Binder design against Stenotrophomonas immunity protein 49

The target is immunity protein 49 of a polymorphic toxin system from Stenotrophomonas.

Target sequence: MKSADYLSDVRGAINLLRYRMQPGEYYDAESCLRFIETNSGDPYACKERLHMYAIAKAMLSWCEAQDLEGMKQWSYVAAKIRRILFQERPAKDCRTSMYLTPLLSDHVDLVEWFSRFDYPFTSGSGSLSGKRRNNPKTDEYYHYNTLLALRGDWETLVPRCEVFLGDVPAKLGSYQADSRFHMALAEGDVARMEASLDELVEPKLMKRRQEEESATTGPFICTFAVVYAKIAWLHGHRVQVSSPYVPKEWLPIAPLPKYEDTFAFMAQSDDSMPVGRT

Starting minibinder, 94 residues: MSVTYRLPRVASLLSLDKEVVKFESAMPFNGEKAYKKLLKAIAKKLKNKELKKLFKKFIKAKDEEDKIDILDDMSHLVVDLLEKGEIKKEPFKA

Structure prediction before any mutation:
């Protein structure tokens, strides 16, 4: 994708994020903090909003100012709030996008925590996510593959990719590059990893996969390609992607010297693993 | 993904970004009313016959997974229409 096309898309996206931050809108952080501090209204929903606010601040830090440290710091805030939310109410659904913020933060303990959290993918609760994760005709199939890749569980991951590629579901034709990436990752084949990432950032494919992108991040990045590239770097593979939708500055693993708990309630979180893991 | 996550994605493709923000902001307080408002806004934007058919199927569907599948089909059709130039996505203006 050419830089001029990207810049045009980004200007509109920045304006939309700023609009969302106006008082009374979804990202009104001051109101959310007041409800959390006074334990009034719906503090859980307010924490969900602050999680999304932190993601928006991470995107703005990079897209407006190329502030790498700010991007990592706000990604840390988003990821730690997401951990708090999972500890309060184990989610029944997990998607590849859930790994974006811990991976972008480069915070070692958060990345480790999210790699161990296997909530609805392994739950015996009868959730739709629990049943669908092993059905190659579902989107949960390729979302679970992301966790397996993060964990380095090649023994489980590779056969799943072979099953998918051997009989590609009619509605999931746009998700073949994901399985090719995961197989290349398991083999340590950097050239094939890069070829798959390059496919994921092609404009036609990105448009076809818009149902998997958040309105908060999708205009700025290709979420799956960023997550996959970060996972490759964690496993020691220095993949490169020539696209503004995968900022090259984000890929090296470089933790900040210190991370700040910007919101006071964040100090409550520890590394305990919630019930949903079972 | 839930219907409440996917429906705003379709709306955004139809240049309804301001309506999406209002929907998101209202969800915890007036979710049912906010949902109906967003559906009305989407209905007003639909000009393509096949897209209207999909939307009617979405409204009639009762099963959450069926609704999600229809929204994904709508998303793909909107993308096709955008690529052909049959509809246009307008940039968000603040």
């Amino acid at each position: 994708m050419k830089s001029a096309d990207y810049l045009s898309d980004v200007r509109g996206a920045i304006n939309l994020l700023r609009y969302r931050m106006q008082p009374g809108e979804y990202y009104d952080a001051e109101s959310c903090l007041r409800f959390i501090e006074t334990n009034s209204g719906d503090p859980y929903a307010c924490k969900e909003r602050l999680h999304m606010y932190a993601i928006a601040k991470a995107m703005l830090s990079w897209c407006e100012a190329q502030d790498l440290e700010g991007m990592k710091q706000w990604s840390y805030v988003a990821a730690k709030i997401r951990r708090i939310l999972f500890q309060e109410r184990p989610a029944k659904d997990c998607r590849t996008s859930m790994y974006l913020t811990p991976l972008l933060s480069d915070h070692v303990d958060l990345v480790e925590w999210f790699s161990r959290f296997d909530y609805p993918f392994t739950s015996g609760s009868g959730s739709l996510s629990g049943k669908r994760r092993n059905n190659p005709k579902t989107d949960e199939y390729y979302h679970y593959n992301t966790l397996l890749a993060l964990r380095g569980d090649w023994e489980t991951l590779v056969p799943r990719c072979e099953v998918f590629l051997g009989d590609v579901p009619a509605k999931l034709g746009s998700y073949q590059a994901d399985s090719r990436f995961h197989m290349a990752l398991a083999e340590g084949d950097v050239a094939r990893m890069e070829a798959s990432l390059d496919e994921l950032v092609e404009p036609k494919l990105m448009k076809r996969r818009q149902e998997e992108e958040s309105a908060t991040t999708g205009p700025f990045i290709c979420t799956f390609a960023v997550v996959y590239a970060k996972i490759a770097w964690l496993h020691g593979h220095r993949v490169q992607v020539s696209s503004p939708y995968v900022p090259k500055e984000w890929l090296p693993i470089a933790p900040l010297p210190k991370y700040e708990d910007t919101f006071a309630f964040m100090a409550q979180s520890d590394d305990s693993m919630p019930v949903g893991r079972t | 993904m839930s219907v409440t996550y996917r429906l705003p994605r379709v709306a955004s493709l139809l240049s309804l970004d301001k309506e999406v923000v209002k929907f998101e902001s209202a969800m915890p307080f007036n979710g049912e009313k906010a949902y109906k408002k967003l559906l009305k806004a989407i209905a007003k934007k639909l000009k393509n016959k096949e897209l209207k058919k999909l939307f009617k199927k979405f409204i009639k569907a009762k099963d959450e997974e069926d609704k999600i599948d229809i929204l994904d089909d709508m998303s793909h059709l909107v993308v096709d229409l955008l690529e052909k130039g049959e509809i246009k996505k307008e940039p968000f203006k603040a």

All structures here are computed, so read each binding outcome as a prediction rather than a measurement.

The first trial pairs D17K with F92I, and modeling suggests far poorer binding. In the starting binder, Asp17 rests against target Leu16, and the loop residue Phe92 covers target Asn15, Leu16 and Tyr19. Both replacements affect the same helical patch, but the variant cannot be placed reliably, and neither can be blamed alone. The starting sequence remains the working design.

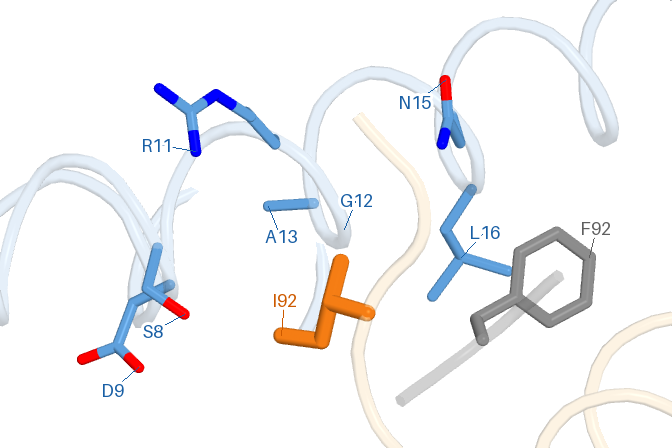
F92I overlaid on the earlier pose, with the old side chain gray, the new one orange and target residues, including Asn15 and Leu16, blue. Each close-up shows one of several predicted models, with close polar atoms joined by dashes; the text counts only contacts that most of the models share.

There is reason to expect that D73Q with F92Q makes binding much weaker. The pair removes the charge that bridges binder Asp73, in helix 5, to target Lys171, and trades the Phe92 ring for a polar amide. Either loss could matter, and no dependable pose emerges to separate them.

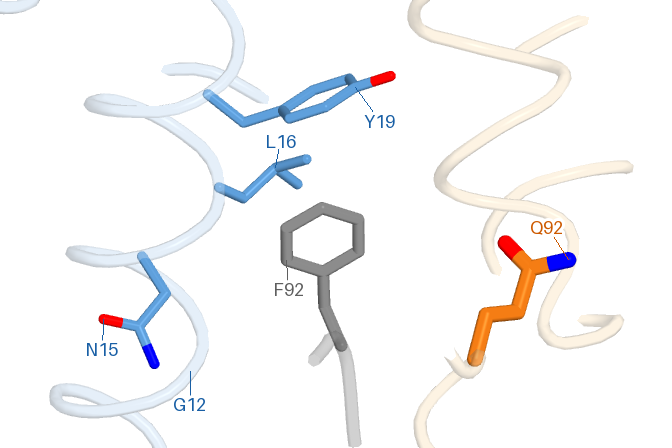
F92Q overlaid on the earlier pose, beside target Asn15, Leu16 and Tyr19.

K18E likely disfavors complex formation. Binder Lys18, in helix 2, lies against target Tyr19. Glutamate is shorter and negative, so it may suit an aromatic neighbor less well, although the variant's position on the target is uncertain.

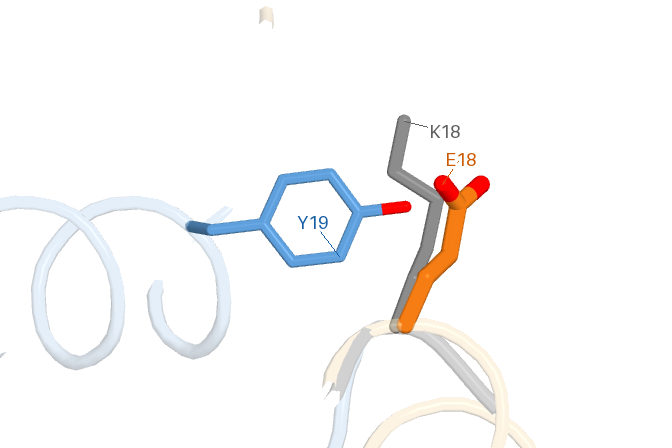
K18E overlaid on the earlier pose, beside target Tyr19.

When V21F enters the working design, predicted binding holds about steady. Binder Val21, in helix 2, touches target Tyr19 and Arg20, whereas phenylalanine touches Leu16 and Arg20. Binder Asp17 and Lys18 lose their packing, so the larger ring seems to redistribute contact without net benefit. Valine stays.

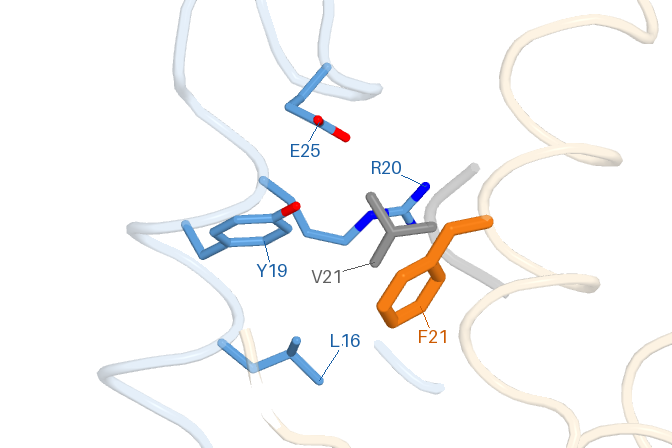
V21F with target Leu16, Tyr19, Arg20 and Glu25.

With K89R, computed affinity rises above that of the working design. Binder Lys89, in a loop, has no lasting partner, while arginine reaches target Tyr6, plausibly because its flat guanidinium group suits a ring. Elsewhere, binder Asp72 gains contact with target Glu211, and binder Glu83 forms a salt bridge with target Lys207. K89R is carried forward.

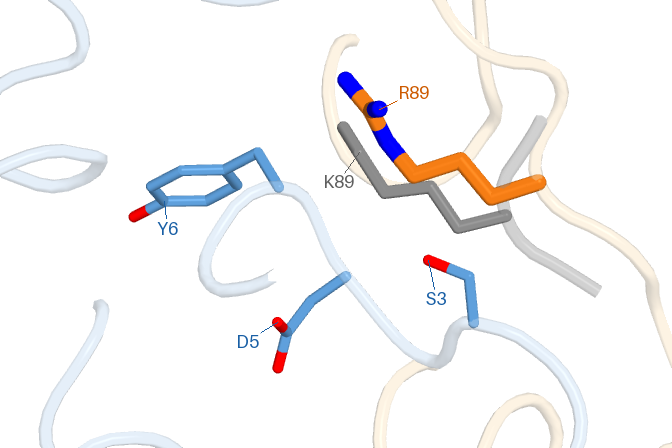
K89R with target Ser3, Asp5 and Tyr6.

The predicted verdict on R6N with F92T is greatly worsened binding. Binder Arg6, in helix 1, only grazes target Asp139 and Glu211 at this stage, while small, polar threonine can hardly cover the patch under binder Phe92. The variant has no trustworthy pose. Every pair that removes this ring fares badly, which implicates it without isolating it.

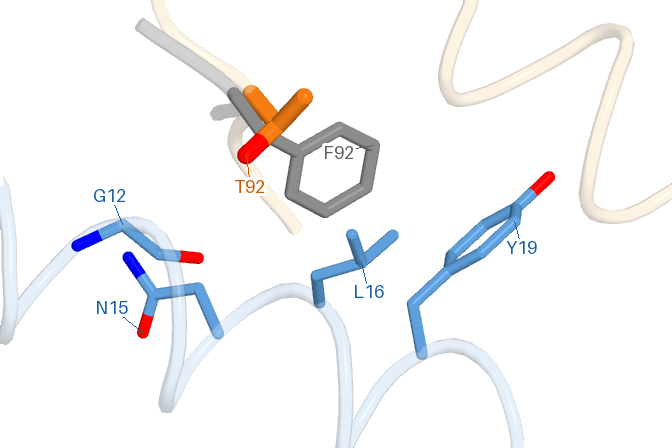
F92T overlaid on the earlier pose, beside target Asn15, Leu16 and Tyr19.

Modeling P28I with D69N suggests better binding. In binder helix 2, Ile28 keeps proline's contacts with target Ala45 and Arg49 and adds Asp42. In helix 5, binder Asn69 gives up aspartate's salt bridge to target Lys171 and hydrogen bonds to target Arg132. The pose shifts, and binder Arg6 and Arg9 form salt bridges with target Glu140 and Glu212, respectively. Broader packing and rearranged polar contacts may both help. Both replacements are kept.

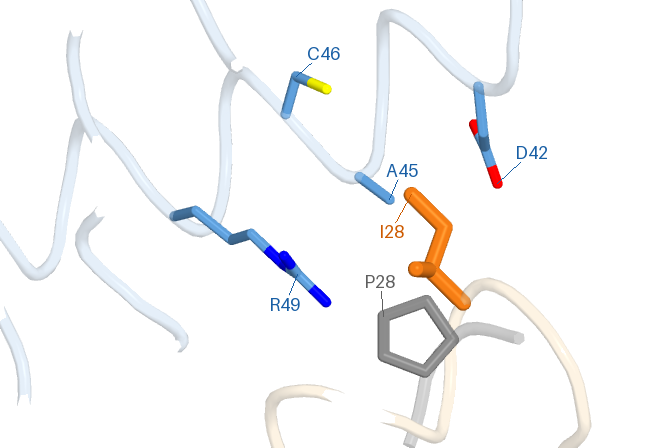
P28I with target Asp42, Ala45, Cys46 and Arg49.

D72N can be expected to weaken binding. Binder Asp72, in helix 5, forms a salt bridge with target Arg132 despite lying near the acidic target Asp139. Neutral asparagine merely brushes target Glu211, the binder moves, and its Arg6 loses the bridge to target Glu140. The attraction apparently outweighs the nearby repulsion, and aspartate stays.

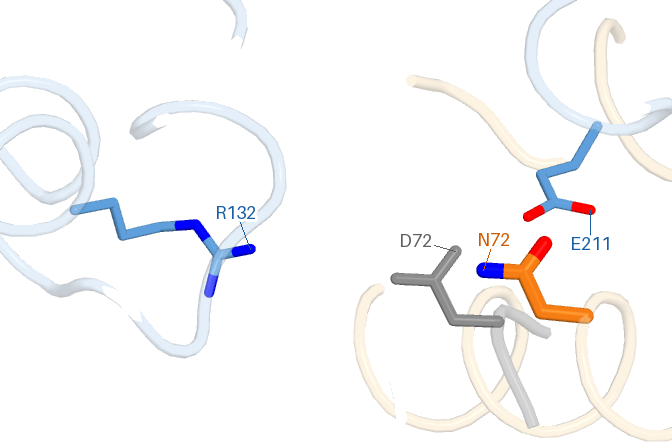
D72N with target Arg132 and Glu211.

R6Y with E90N likely leaves complex formation little changed. Binder Arg6 bridges target Asp139 and Glu140 but sits near the positive target Arg132. Tyrosine instead packs against and hydrogen bonds to Asp139 in a shifted pose, perhaps offsetting lost attraction with less repulsion. Binder loop residue 90 loses only a glancing contact with target Tyr6. Neither replacement is adopted.

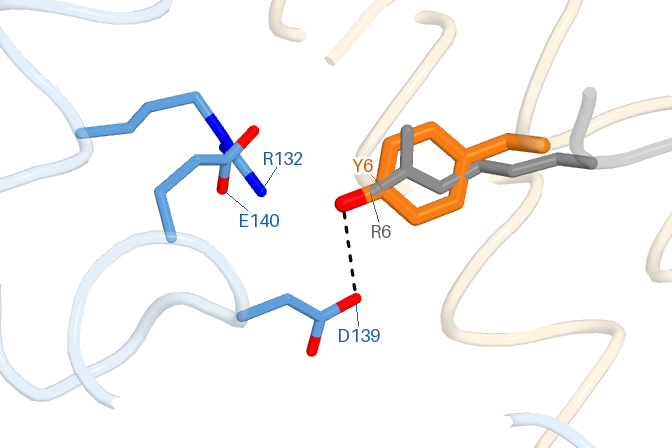
R6Y with target Arg132, Asp139 and Glu140.

When Y5F and I68L are introduced, modeled binding declines. Binder Tyr5, in helix 1, leans on target Arg95, and binder Ile68, in helix 5, on target Arg132. Afterward, phenylalanine scarcely reaches target Glu211, leucine has no consistent partner, and the shifted binder loses its bridges to target Glu140 and Glu212. Removing a hydroxyl and moving a branch seem enough, together, to unsettle the fit. The pair is dropped.

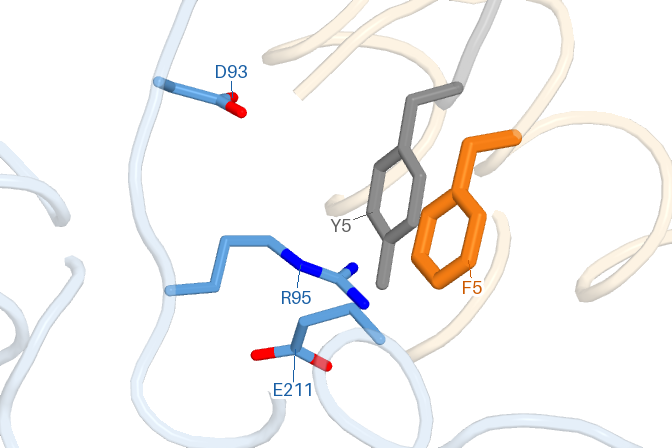
Y5F with target Asp93, Arg95 and Glu211.

With S12E and H76R, predicted affinity increases. In binder helix 1, Ser12 hardly meets the target, while the longer Glu12 lies against target Ala215 and hydrogen bonds to its backbone. In helix 5, binder Arg76 keeps histidine's packing with target Lys171, now between like charges, and loses the hydrogen bond to target Glu211. Binder Ile28 also gains contact with target Cys46 and a backbone hydrogen bond to target Asp42. The chemistry looks more favorable at position 12, but the trial cannot divide the credit. Both join the working design.

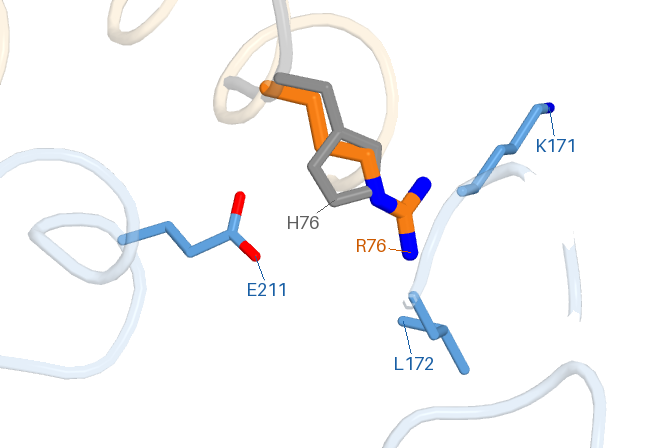
H76R with target Lys171, Leu172 and Glu211.

For E12N with I28F, the computed verdict is worsened binding. Binder Asn12 still touches target Ala215 but lacks the hydrogen bond. Binder Phe28 keeps target Ala45 and reaches Glu48, while losing Tyr27, Cys46 and the backbone bond to Asp42. The ring may be too bulky for the space isoleucine fills. Neither is kept.

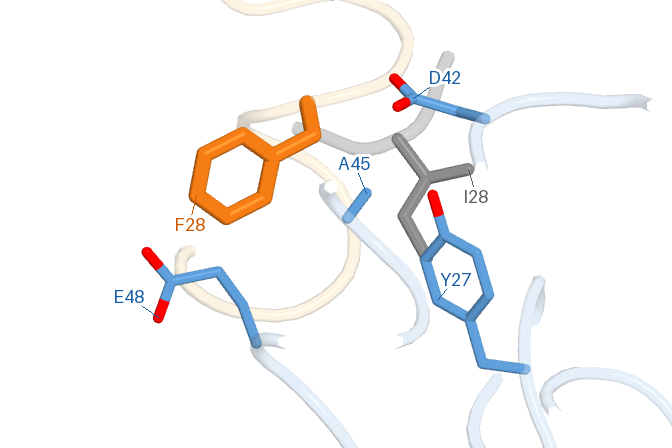
I28F with target Tyr27, Asp42, Ala45 and Glu48, the old binder overlaid on the new pose.

Modeling S25W with V79D suggests far poorer binding. Binder Ser25, in helix 2, sits against target Tyr26, and binder Val79, in helix 5, against target Arg208. Tryptophan may crowd the first site and aspartate may spoil packing at the second, but without a reliable pose the cause stays open.

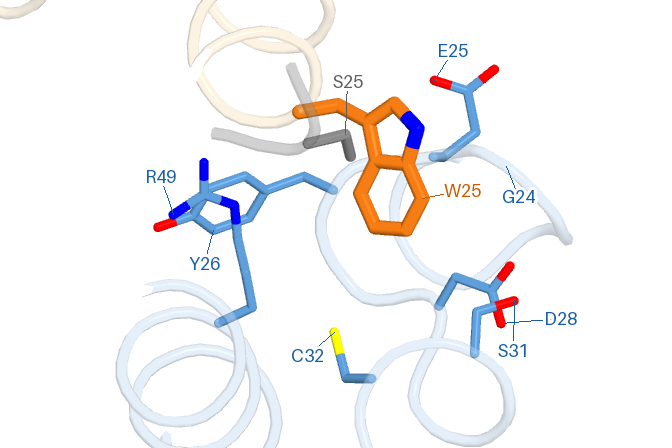
S25W with target residues including Glu25, Tyr26 and Arg49.

E12H with F29I is expected to make binding neither much stronger nor much weaker. Binder His12 retains contact with target Ala215 without the hydrogen bond. In helix 2, binder Ile29 keeps target Tyr27 but loses phenylalanine's reach to target Phe35. A regained salt bridge from binder Arg9 to target Glu212 may compensate. The bond at position 12 thus looks dispensable, hinting that I28F drove the decline seen with E12N. The working design is unchanged.

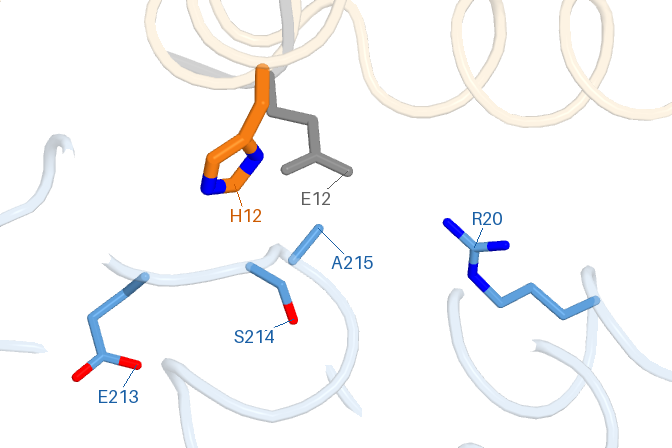
E12H with target Arg20, Glu213, Ser214 and Ala215.

V21E likely disfavors complex formation. Binder Glu21 gains a salt bridge with target Arg20 and trades target Tyr19 for Tyr26, but approaches the acidic target Glu25. The pose moves, and binder Glu12 loses hold of target Ala215. Phenylalanine also left Tyr19 with no evident cost, so the new charge is the likelier problem. Valine stays.

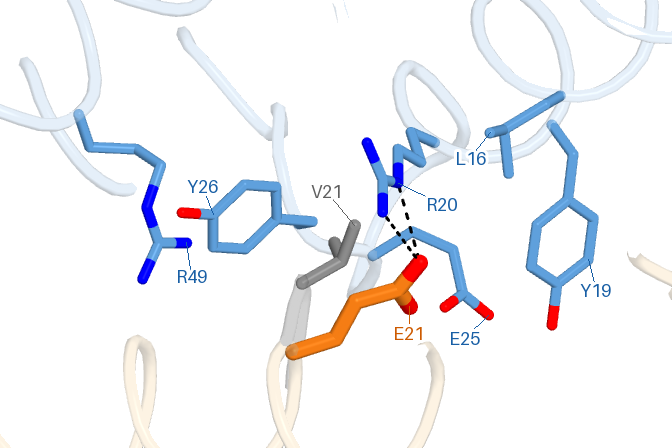
V21E with target Tyr19, Arg20, Glu25 and Tyr26.

The best design carries S12E, P28I, D69N, H76R and K89R. It is predicted to bind far better than the start, with a confidently modeled interface.

Final sequence: MSVTYRLPRVAELLSLDKEVVKFESAMIFNGEKAYKKLLKAIAKKLKNKELKKLFKKFIKAKDEEDKINILDDMSRLVVDLLEKGEIKREPFKA

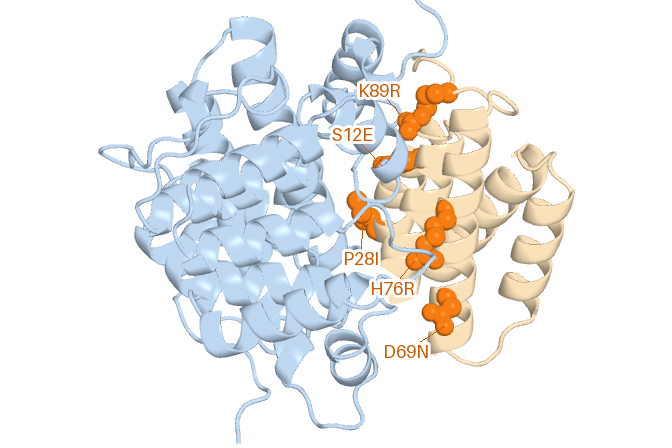
The final complex, with the target pale blue, the binder pale orange and side chains that differ from the start as orange spheres.

The predictions favor a binder that covers the target helix bearing Leu16 and Tyr19 with an aromatic ring at 92, lysine at 18 and a nonpolar residue at 21. They favor arginine at 89 against target Tyr6 and, on paired evidence, a medium branched side chain at 28 beside target Tyr27, Ala45 and Cys46. Target Arg132 appears best served by an acid at binder position 72, with Asn69 alongside. Binder Glu12 and Arg76 are favored as a pair, although positions 6, 12 and 29 show some tolerance.

The predictions argue against glutamate at binder positions 18 or 21, neutralizing Asp72 and replacing Phe92. Paired trials also counsel caution with bulky rings at 25 or 28, an acid at 79 and even conservative changes to binder Tyr5 and Ile68. A new salt bridge is best judged together with its neighboring charges and any contacts lost as the binder moves.